# Reshaping a Nanobody Interface on an Imm33-like Domain

The target is the Imm33-like domain-containing protein from Clostridium.

Target sequence: MWVQLEQGILLNKLNLDGEMISFQDKIICTKGVLELDNIYLERNKQHEKGDSGWYIGPVDESIANNELEAYYAYQLIKIRPSIIQTLALPSGYMAIFNKDKVVAILDDNDIDI

Starting nanobody, the first template: QVQLQESGGGLVQAGGSLRLSCAASGSLTDEDIPGWYRQAPGKQREFVAISIGEGALYAGSVKGRFTISRDNAKNTVYLQMNSLEPEDTAVYYCNVLQDDVSYWGQGTQVTVSA

In silico complex, binder last:
Amino acid sequence: MWVQLEQGILLNKLNLDGEMISFQDKIICTKGVLELDNIYLERNKQHEKGDSGWYIGPVDESIANNELEAYYAYQLIKIRPSIIQTLALPSGYMAIFNKDKVVAILDDNDIDI
Amino acid sequence: QVQLQESGGGLVQAGGSLRLSCAASGSLTDEDIPGWYRQAPGKQREFVAISIGEGALYAGSVKGRFTISRDNAKNTVYLQMNSLEPEDTAVYYCNVLQDDVSYWGQGTQVTVSA
């Protein structure tokens, strides 16, 4: 319930229709990324059923290890709940975090909204 | 409270380079999040670059050509723009996010001629 409220608040603030994910949809992460303060989330325009389209990577690419892990969305609620508010953003969008705060949200055309 | 002033814009031929500066009236620290945005006539403001932590993110259209940097001792943020294209023509704005507040500069015009 609070997950849908947080997503709805952000979508309403941005005047967007959301693209819902299931708690059992997969999110792809660089290994170890959830421990970092500065991360970005990017939603691919094309994805298969059961794949949310979301990828989570480090802002500092020098620490990326090129290993990927898949998480169910329900697992991320426990690990890093602050990202949940952005997961209903449409395909093509990017969100940038500093710790638990959204620093920027970029649309398909790199428009900061 | 931070006031930002951009400089370094101007007219340049395609393929050329410019370095934009953004002077901040207050102290910049590593906790601050500076960025550059641009707006062409009749278009929405678009993201160019952001510096955060030990990293930086760039819009796809400028990645590899533009570099954001900062000098906290001088309270200045820079945007090095190389291999400029006419499509880079815009007013460029400096932004700094400090304590969850965004501060914006007045903008500096960059014009790239063919």

Residues are numbered sequentially along each chain. All structures and outcomes here are computed, not measured: each mutation was judged by how a structure prediction model scored its interface against that of the template.

## 1. D30S + Q98R + S102D

Trial 1 changed three binder residues together: D30S in CDR1, with Q98R and S102D in CDR3. The triple mutant scored far below the template. None of the three original side chains had a steady contact with the target, and the model could not settle the new ones into a trustworthy position. D30S removed a negative charge, Q98R added a positive one and S102D added a negative one, so the loops' electrostatics changed in several ways at once. The contacts do not explain the loss, and the trial cannot say which mutation caused it. The starting design remained the template.

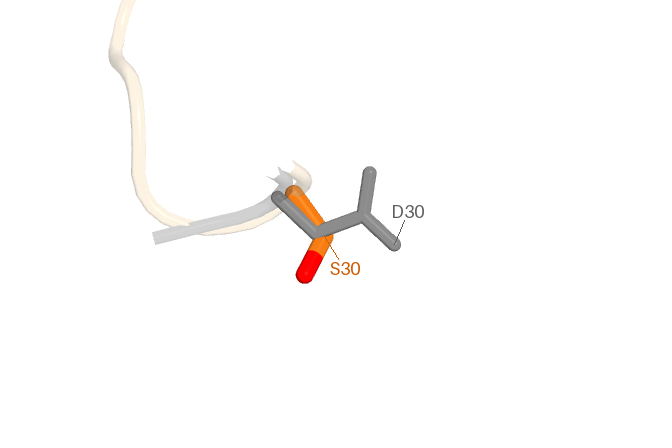
Close-up of D30S, with the old side chain in gray and the new one in orange; no target residue (blue in these views) is close enough to be drawn. Dashes in these pictures mark polar contacts in a single prediction; the text follows the consensus of the predictions, so the two can differ.

## 2. A56W

Trial 2 replaced A56, a small residue in CDR2, with tryptophan. Predicted affinity decreased sharply. In the template, A56 made only a slight contact with V59, in a loop of the target. With tryptophan there, the model found no binding arrangement it could trust. The likely reason is size: a large aromatic ring had to fit where a single methyl group had been, close to the target. The template was unchanged.

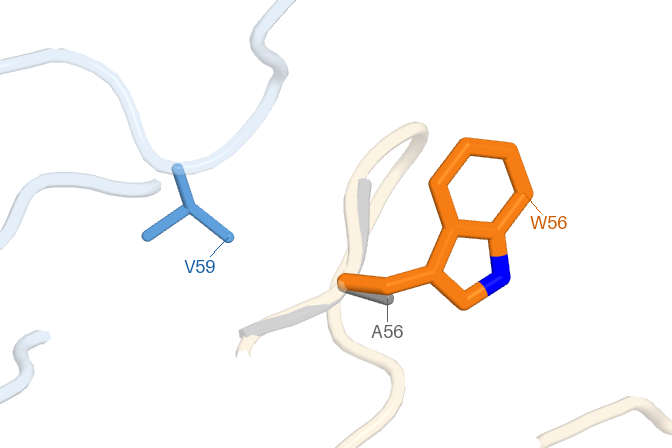
Close-up of A56W, with target residue V59.

## 3. I33V + I50E + A56S

Trial 3 combined I33V in CDR1 with I50E and A56S in CDR2. The variant was a far poorer predicted binder than the template. I33 had packed against N98 and V103 on the target's strands, I50 had lightly touched I96 and V103, and A56 had lightly touched V59. None of these contacts could be confirmed in the mutant, whose placement was unreliable. Putting the negative charge of E50 beside the hydrophobic I96 and V103 may have been costly, but the three mutations were not separated, so the blame cannot be assigned. The starting design stayed in place.

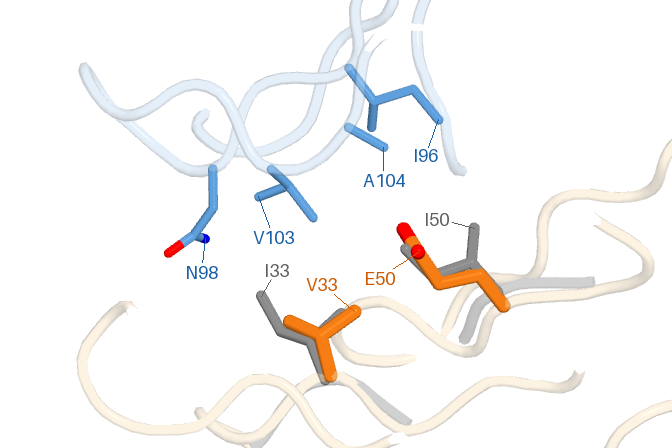
Close-up of I33V and I50E, laid onto the earlier design's pose, with target residues I96, N98, V103 and A104.

## 4. I33T

Trial 4 changed I33 alone, to threonine. The modelled interface deteriorated badly. The isoleucine had packed on the target's N98 and V103; with threonine, no dependable placement emerged. Threonine is smaller than isoleucine and carries a hydroxyl group, so it probably offered V103 too little hydrophobic surface. The template did not change.

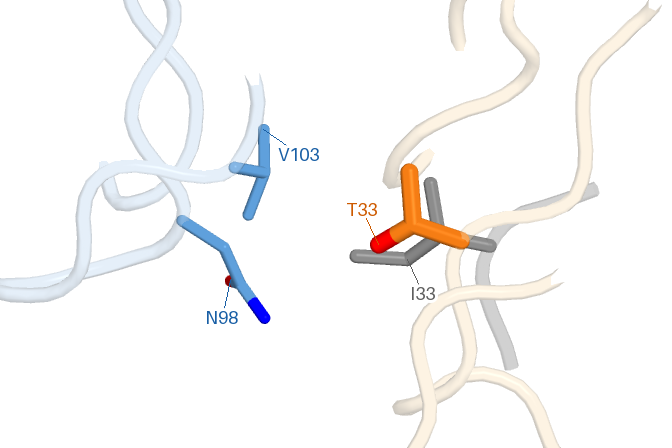
Close-up of I33T, with target residues N98 and V103.

## 5. G55N + L57E + D100G

Trial 5 joined G55N and L57E in CDR2 with D100G in CDR3. The combination scored far below the template. Before the change, G55 lightly touched V59 and D60 of the target, L57 packed on Y40, V59 and I96, and D100 both packed on K101 and formed a salt bridge with it. The mutant had no reliable placement in which to look for replacements. On simple chemistry, L57E put a charge among largely hydrophobic neighbors and D100G removed the partner of K101, so either could have contributed; the trial does not separate them. The starting design was kept.

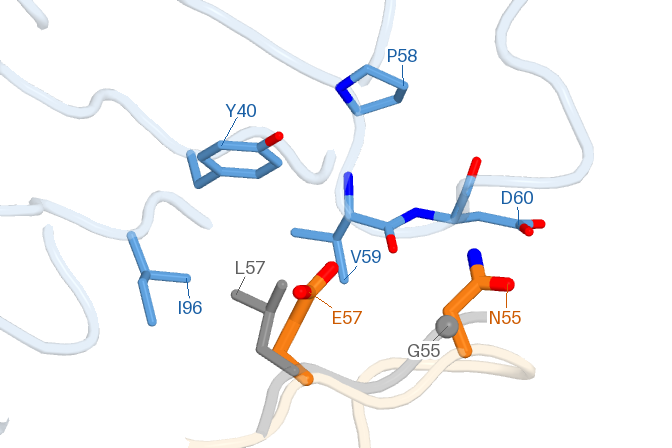
Close-up of L57E and G55N, laid onto the earlier design's pose, with target residues Y40, P58, V59, D60 and I96.

## 6. I33Y

Trial 6 returned to I33, this time substituting tyrosine. Predicted affinity again decreased by a large margin. The isoleucine's packing on N98 and V103 was not replaced by any contact the model could support. Tyrosine has ample surface, but it is bulkier than isoleucine and ends in a polar hydroxyl group, and it was probably too large for this spot. The template carried on unaltered.

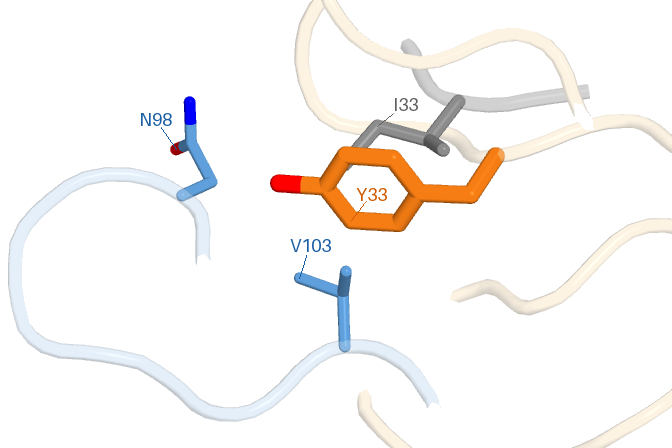
Close-up of I33Y, with target residues N98 and V103.

## 7. L97I

Trial 7 changed L97, in CDR3, to isoleucine. The mutant was a better predicted binder, and L97I was carried into the template. Leucine had packed on the target's V103, and isoleucine did the same. The two side chains contain the same atoms and differ only in where they branch, so hydrophobic character was preserved. Elsewhere, A59 of the binder lost its packing on the target's D110. The listed contacts therefore do not explain the gain.

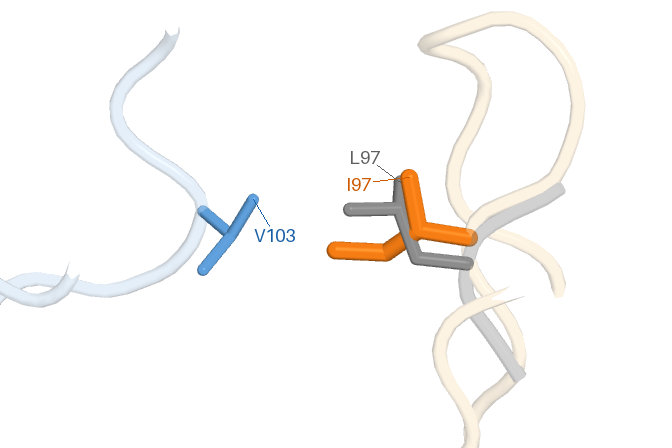
Close-up of L97I, with target residue V103.

## 8. I33N

Trial 8 tested asparagine at I33, now alongside I97. The mutant scored far below the new template. As in the earlier single changes here, the packing on N98 and V103 gave way to an uncertain placement. Asparagine is polar and might seem a natural partner for the target's N98, but it probably could not replace the hydrophobic contact with V103. The template kept I33 and I97.

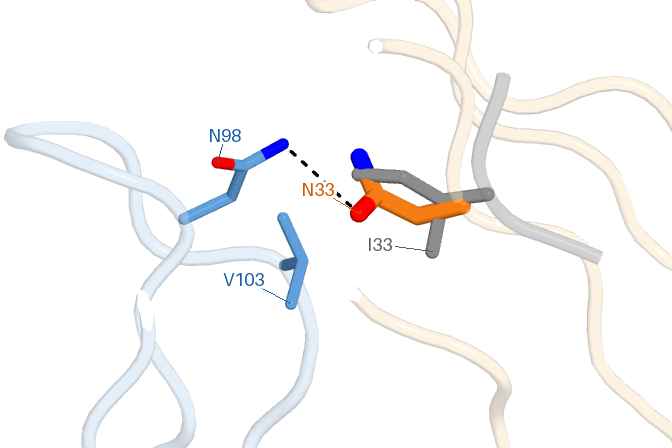
Close-up of I33N, with target residues N98 and V103.

## 9. I52V

Trial 9 shortened I52, in CDR2, to valine. The modelled interface deteriorated, though less severely than in the failures at I33. Isoleucine had packed on the target's N38 and N98; valine kept N38 but lost N98. Valine is one carbon smaller, which may account for the missing contact. The template retained I52.

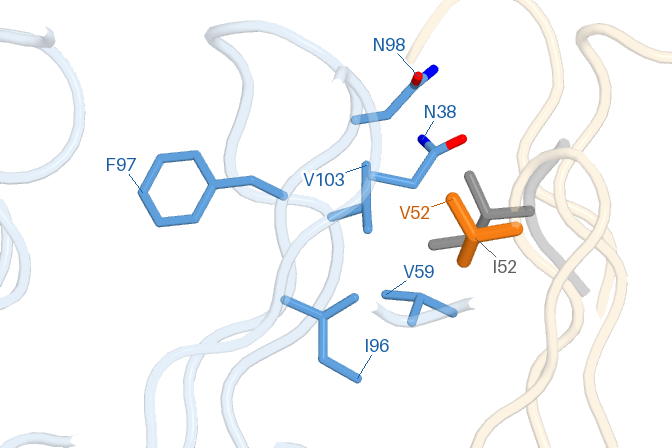
Close-up of I52V, with target residues N38, V59, I96, F97, N98 and V103.

## 10. S102K

Trial 10 replaced S102, in CDR3, with lysine. Predicted affinity increased, and S102K joined L97I in the template. The serine had no steady contact with the target, whereas the lysine formed a salt bridge with D112 near the end of the target chain. Y37, in the binder's framework, also gained a hydrogen bond to D112. The attraction between a positive lysine and a negative aspartate is a plausible source of the improvement.

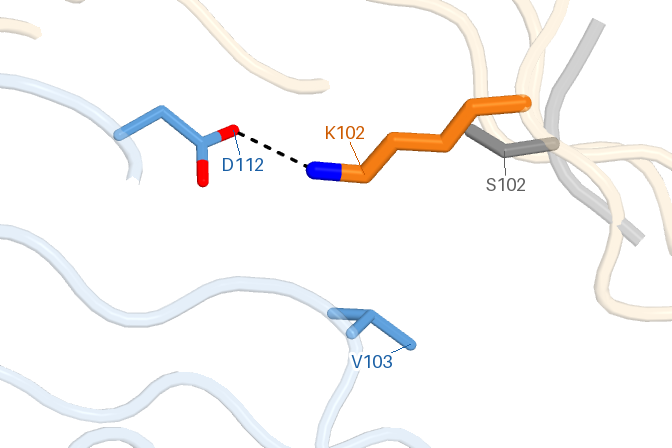
Close-up of S102K, with target residues V103 and D112.

## 11. L57S

Trial 11 changed L57, in CDR2, to serine. The mutant was a far poorer predicted binder. Leucine had packed on Y40, V59 and I96 of the target; serine only grazed V59 and I96 and lost Y40. Two contacts with the target's D110 appeared nearby, packing by A59 and a hydrogen bond from the backbone of G60, but they did not make up the difference. The small, polar serine probably left the hydrophobic patch poorly covered. L57 stayed in the template.

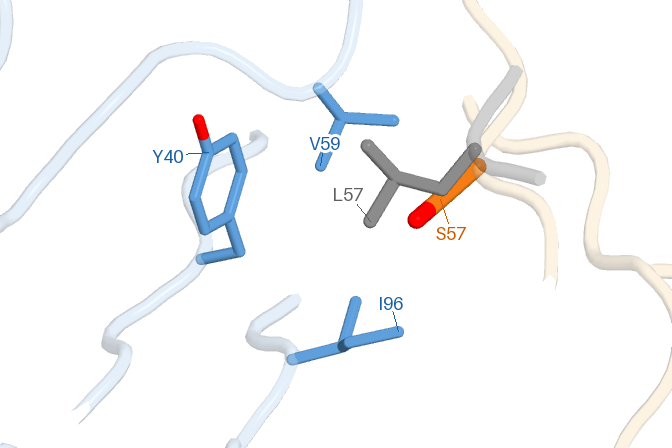
Close-up of L57S, with target residues Y40, V59 and I96.

## 12. I33L + I52V + A59G

Trial 12 combined I33L in CDR1 with I52V and A59G in CDR2. The variant scored below the template. L33 still packed on V103 but no longer on N98, and V52 kept N38 while also losing N98. G59 touched D110 as lightly as A59 had. The backbone of G60 gained a hydrogen bond to D110, while E46 of the binder came close to that same residue, placing two negative charges near each other. The thinner contact with N98 may have mattered, but the mutations' separate effects are unknown. The template still carried I33, I52 and A59.

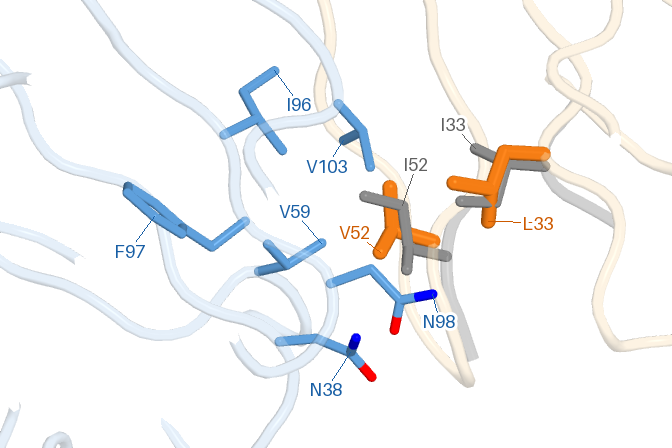
Close-up of I52V and I33L, with target residues N38, V59, I96, F97, N98 and V103.

## 13. I52V

Trial 13 repeated I52V on its own, now in a template containing I97 and K102. Predicted affinity was essentially unchanged. This time valine packed on both N38 and N98, just as isoleucine had. The same mutation had been unfavorable before K102 was present, when contact with N98 was lost; keeping that contact may be why it was tolerated here. With no clear gain, I52 remained in the template.

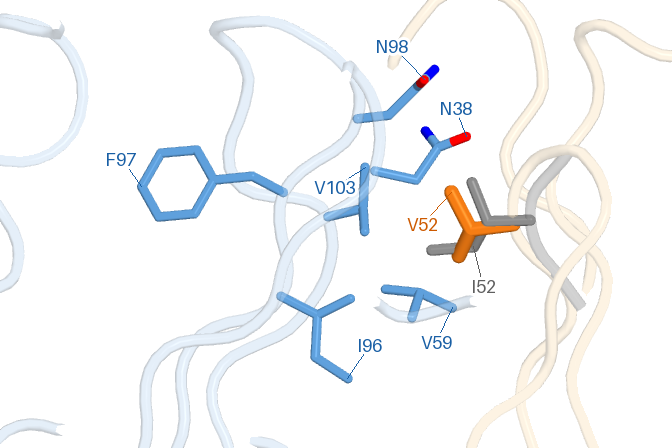
Close-up of I52V in the K102-containing template, with target residues N38, V59, I96, F97, N98 and V103.

## 14. I33L + P34V + I52V

Trial 14 brought together I33L and P34V in CDR1 and I52V in CDR2. The modelled interface improved, and all three mutations entered the template. L33 packed on N38 and N98, in place of isoleucine's N98 and V103. V52 packed on N38, V59 and D60, while residue 34 had no steady target contact before or after.

The framework contacts shifted too. R45 gained a salt bridge and a backbone-to-backbone hydrogen bond with D112, and E46 packed on D110. In exchange, the hydrogen bond from Y37 to D112, the packing of L57 on I96 and the salt bridge between K63 and the target's E61 were lost. The new pairing of opposite charges at D112 may have helped, but the improvement belongs to the combination, not to any one mutation.

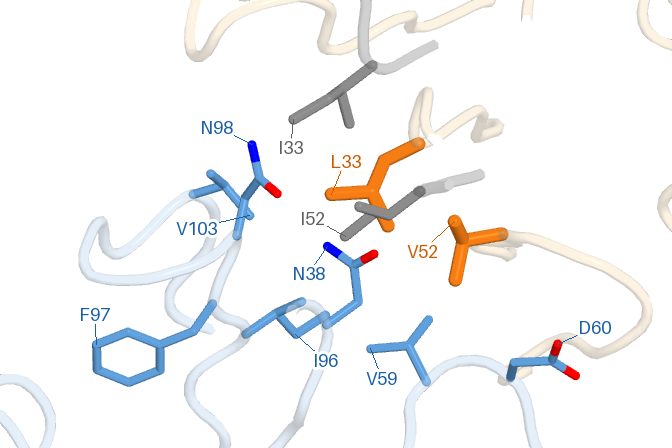
Close-up of I52V and I33L, with target residues N38, V59, D60, I96, F97, N98 and V103.

## 15. L33V

Trial 15 trimmed the newly introduced L33 to valine. Predicted affinity fell steeply. Valine packed on N98 and V103, whereas leucine had packed on N38 and N98. E31 gained a salt bridge with the target's K99 and V52 reached N98, but E46 lost D110, I50 lost I96 and V52 lost V59. E54 also came near D60, another negative residue. Valine's smaller side chain probably filled the space less well. L33 was retained.

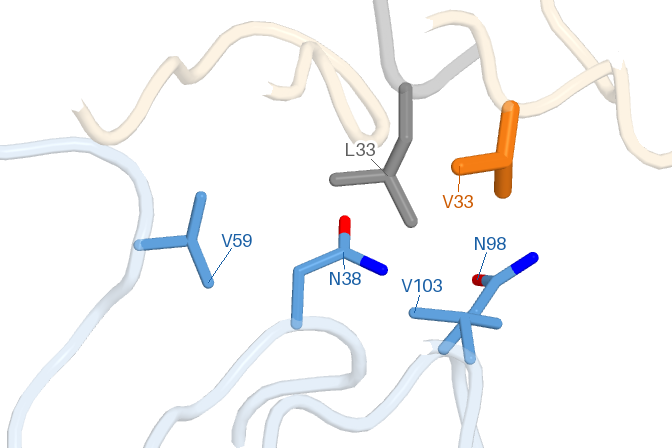
Close-up of L33V, with target residues N38, V59, N98 and V103.

## 16. A56V

Trial 16 enlarged A56 to valine. The mutant scored far below the template. The residue's own contacts looked the same, a light touch on V59 and E61 of the target before and after. The losses were among its neighbors: L33 no longer packed on N38, I50 on I96 or V52 on D60. Valine's extra bulk may have disturbed the surrounding fit. A56 was kept.

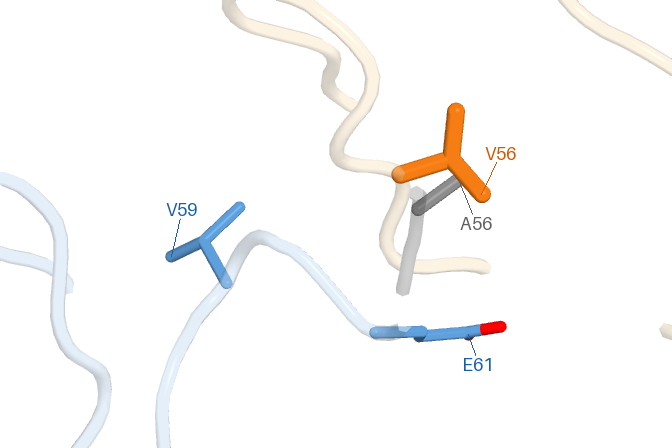
Close-up of A56V, with target residues V59 and E61.

## The final design

The best design overall was the one from Trial 14, carrying I33L, P34V, I52V, L97I and S102K. It is predicted to be a far better binder than the starting nanobody.

Final binder sequence: QVQLQESGGGLVQAGGSLRLSCAASGSLTDEDLVGWYRQAPGKQREFVAISVGEGALYAGSVKGRFTISRDNAKNTVYLQMNSLEPEDTAVYYCNVIQDDVKYWGQGTQVTVSA

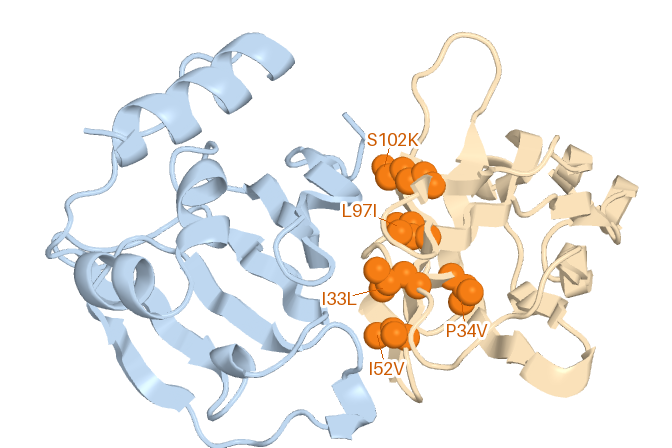
The whole final complex, with the target in pale blue, the binder in pale orange and the side chains that differ from the start shown as orange spheres.

## What this target wants from a binder

The predictions favor a hydrophobic center in CDR1 and CDR2, set against the target's N38, Y40, V59, I96 and N98. Position 33 needs a side chain the size of isoleucine or leucine. Threonine, asparagine and tyrosine each failed there alone, as did valine in place of leucine; leucine succeeded only in company with other mutations. Position 57 favors leucine: serine was much worse, and glutamate appeared only in a failed combination. Position 52 accepts isoleucine or valine, depending on the surrounding sequence. Position 56 should stay alanine, since both valine and tryptophan were strongly unfavorable.

In CDR3, isoleucine at 97 is favored over leucine beside V103, although the contacts do not show why. Lysine at 102 is favored near the target's acidic end. In the final model it contacts V103, while R45 forms the salt bridge with D112, so positive charge in this region looks useful even though the partners can change. F47 packs on L106 and D110, and Q44 on I111; neither was tested, and both are reasonable to keep.

The predictions advise against adding bulk at 56, or polar groups at 33 and 57. Glutamate at 50 and the loss of D100 also look risky, but each was tried only alongside other mutations, so those warnings remain tentative.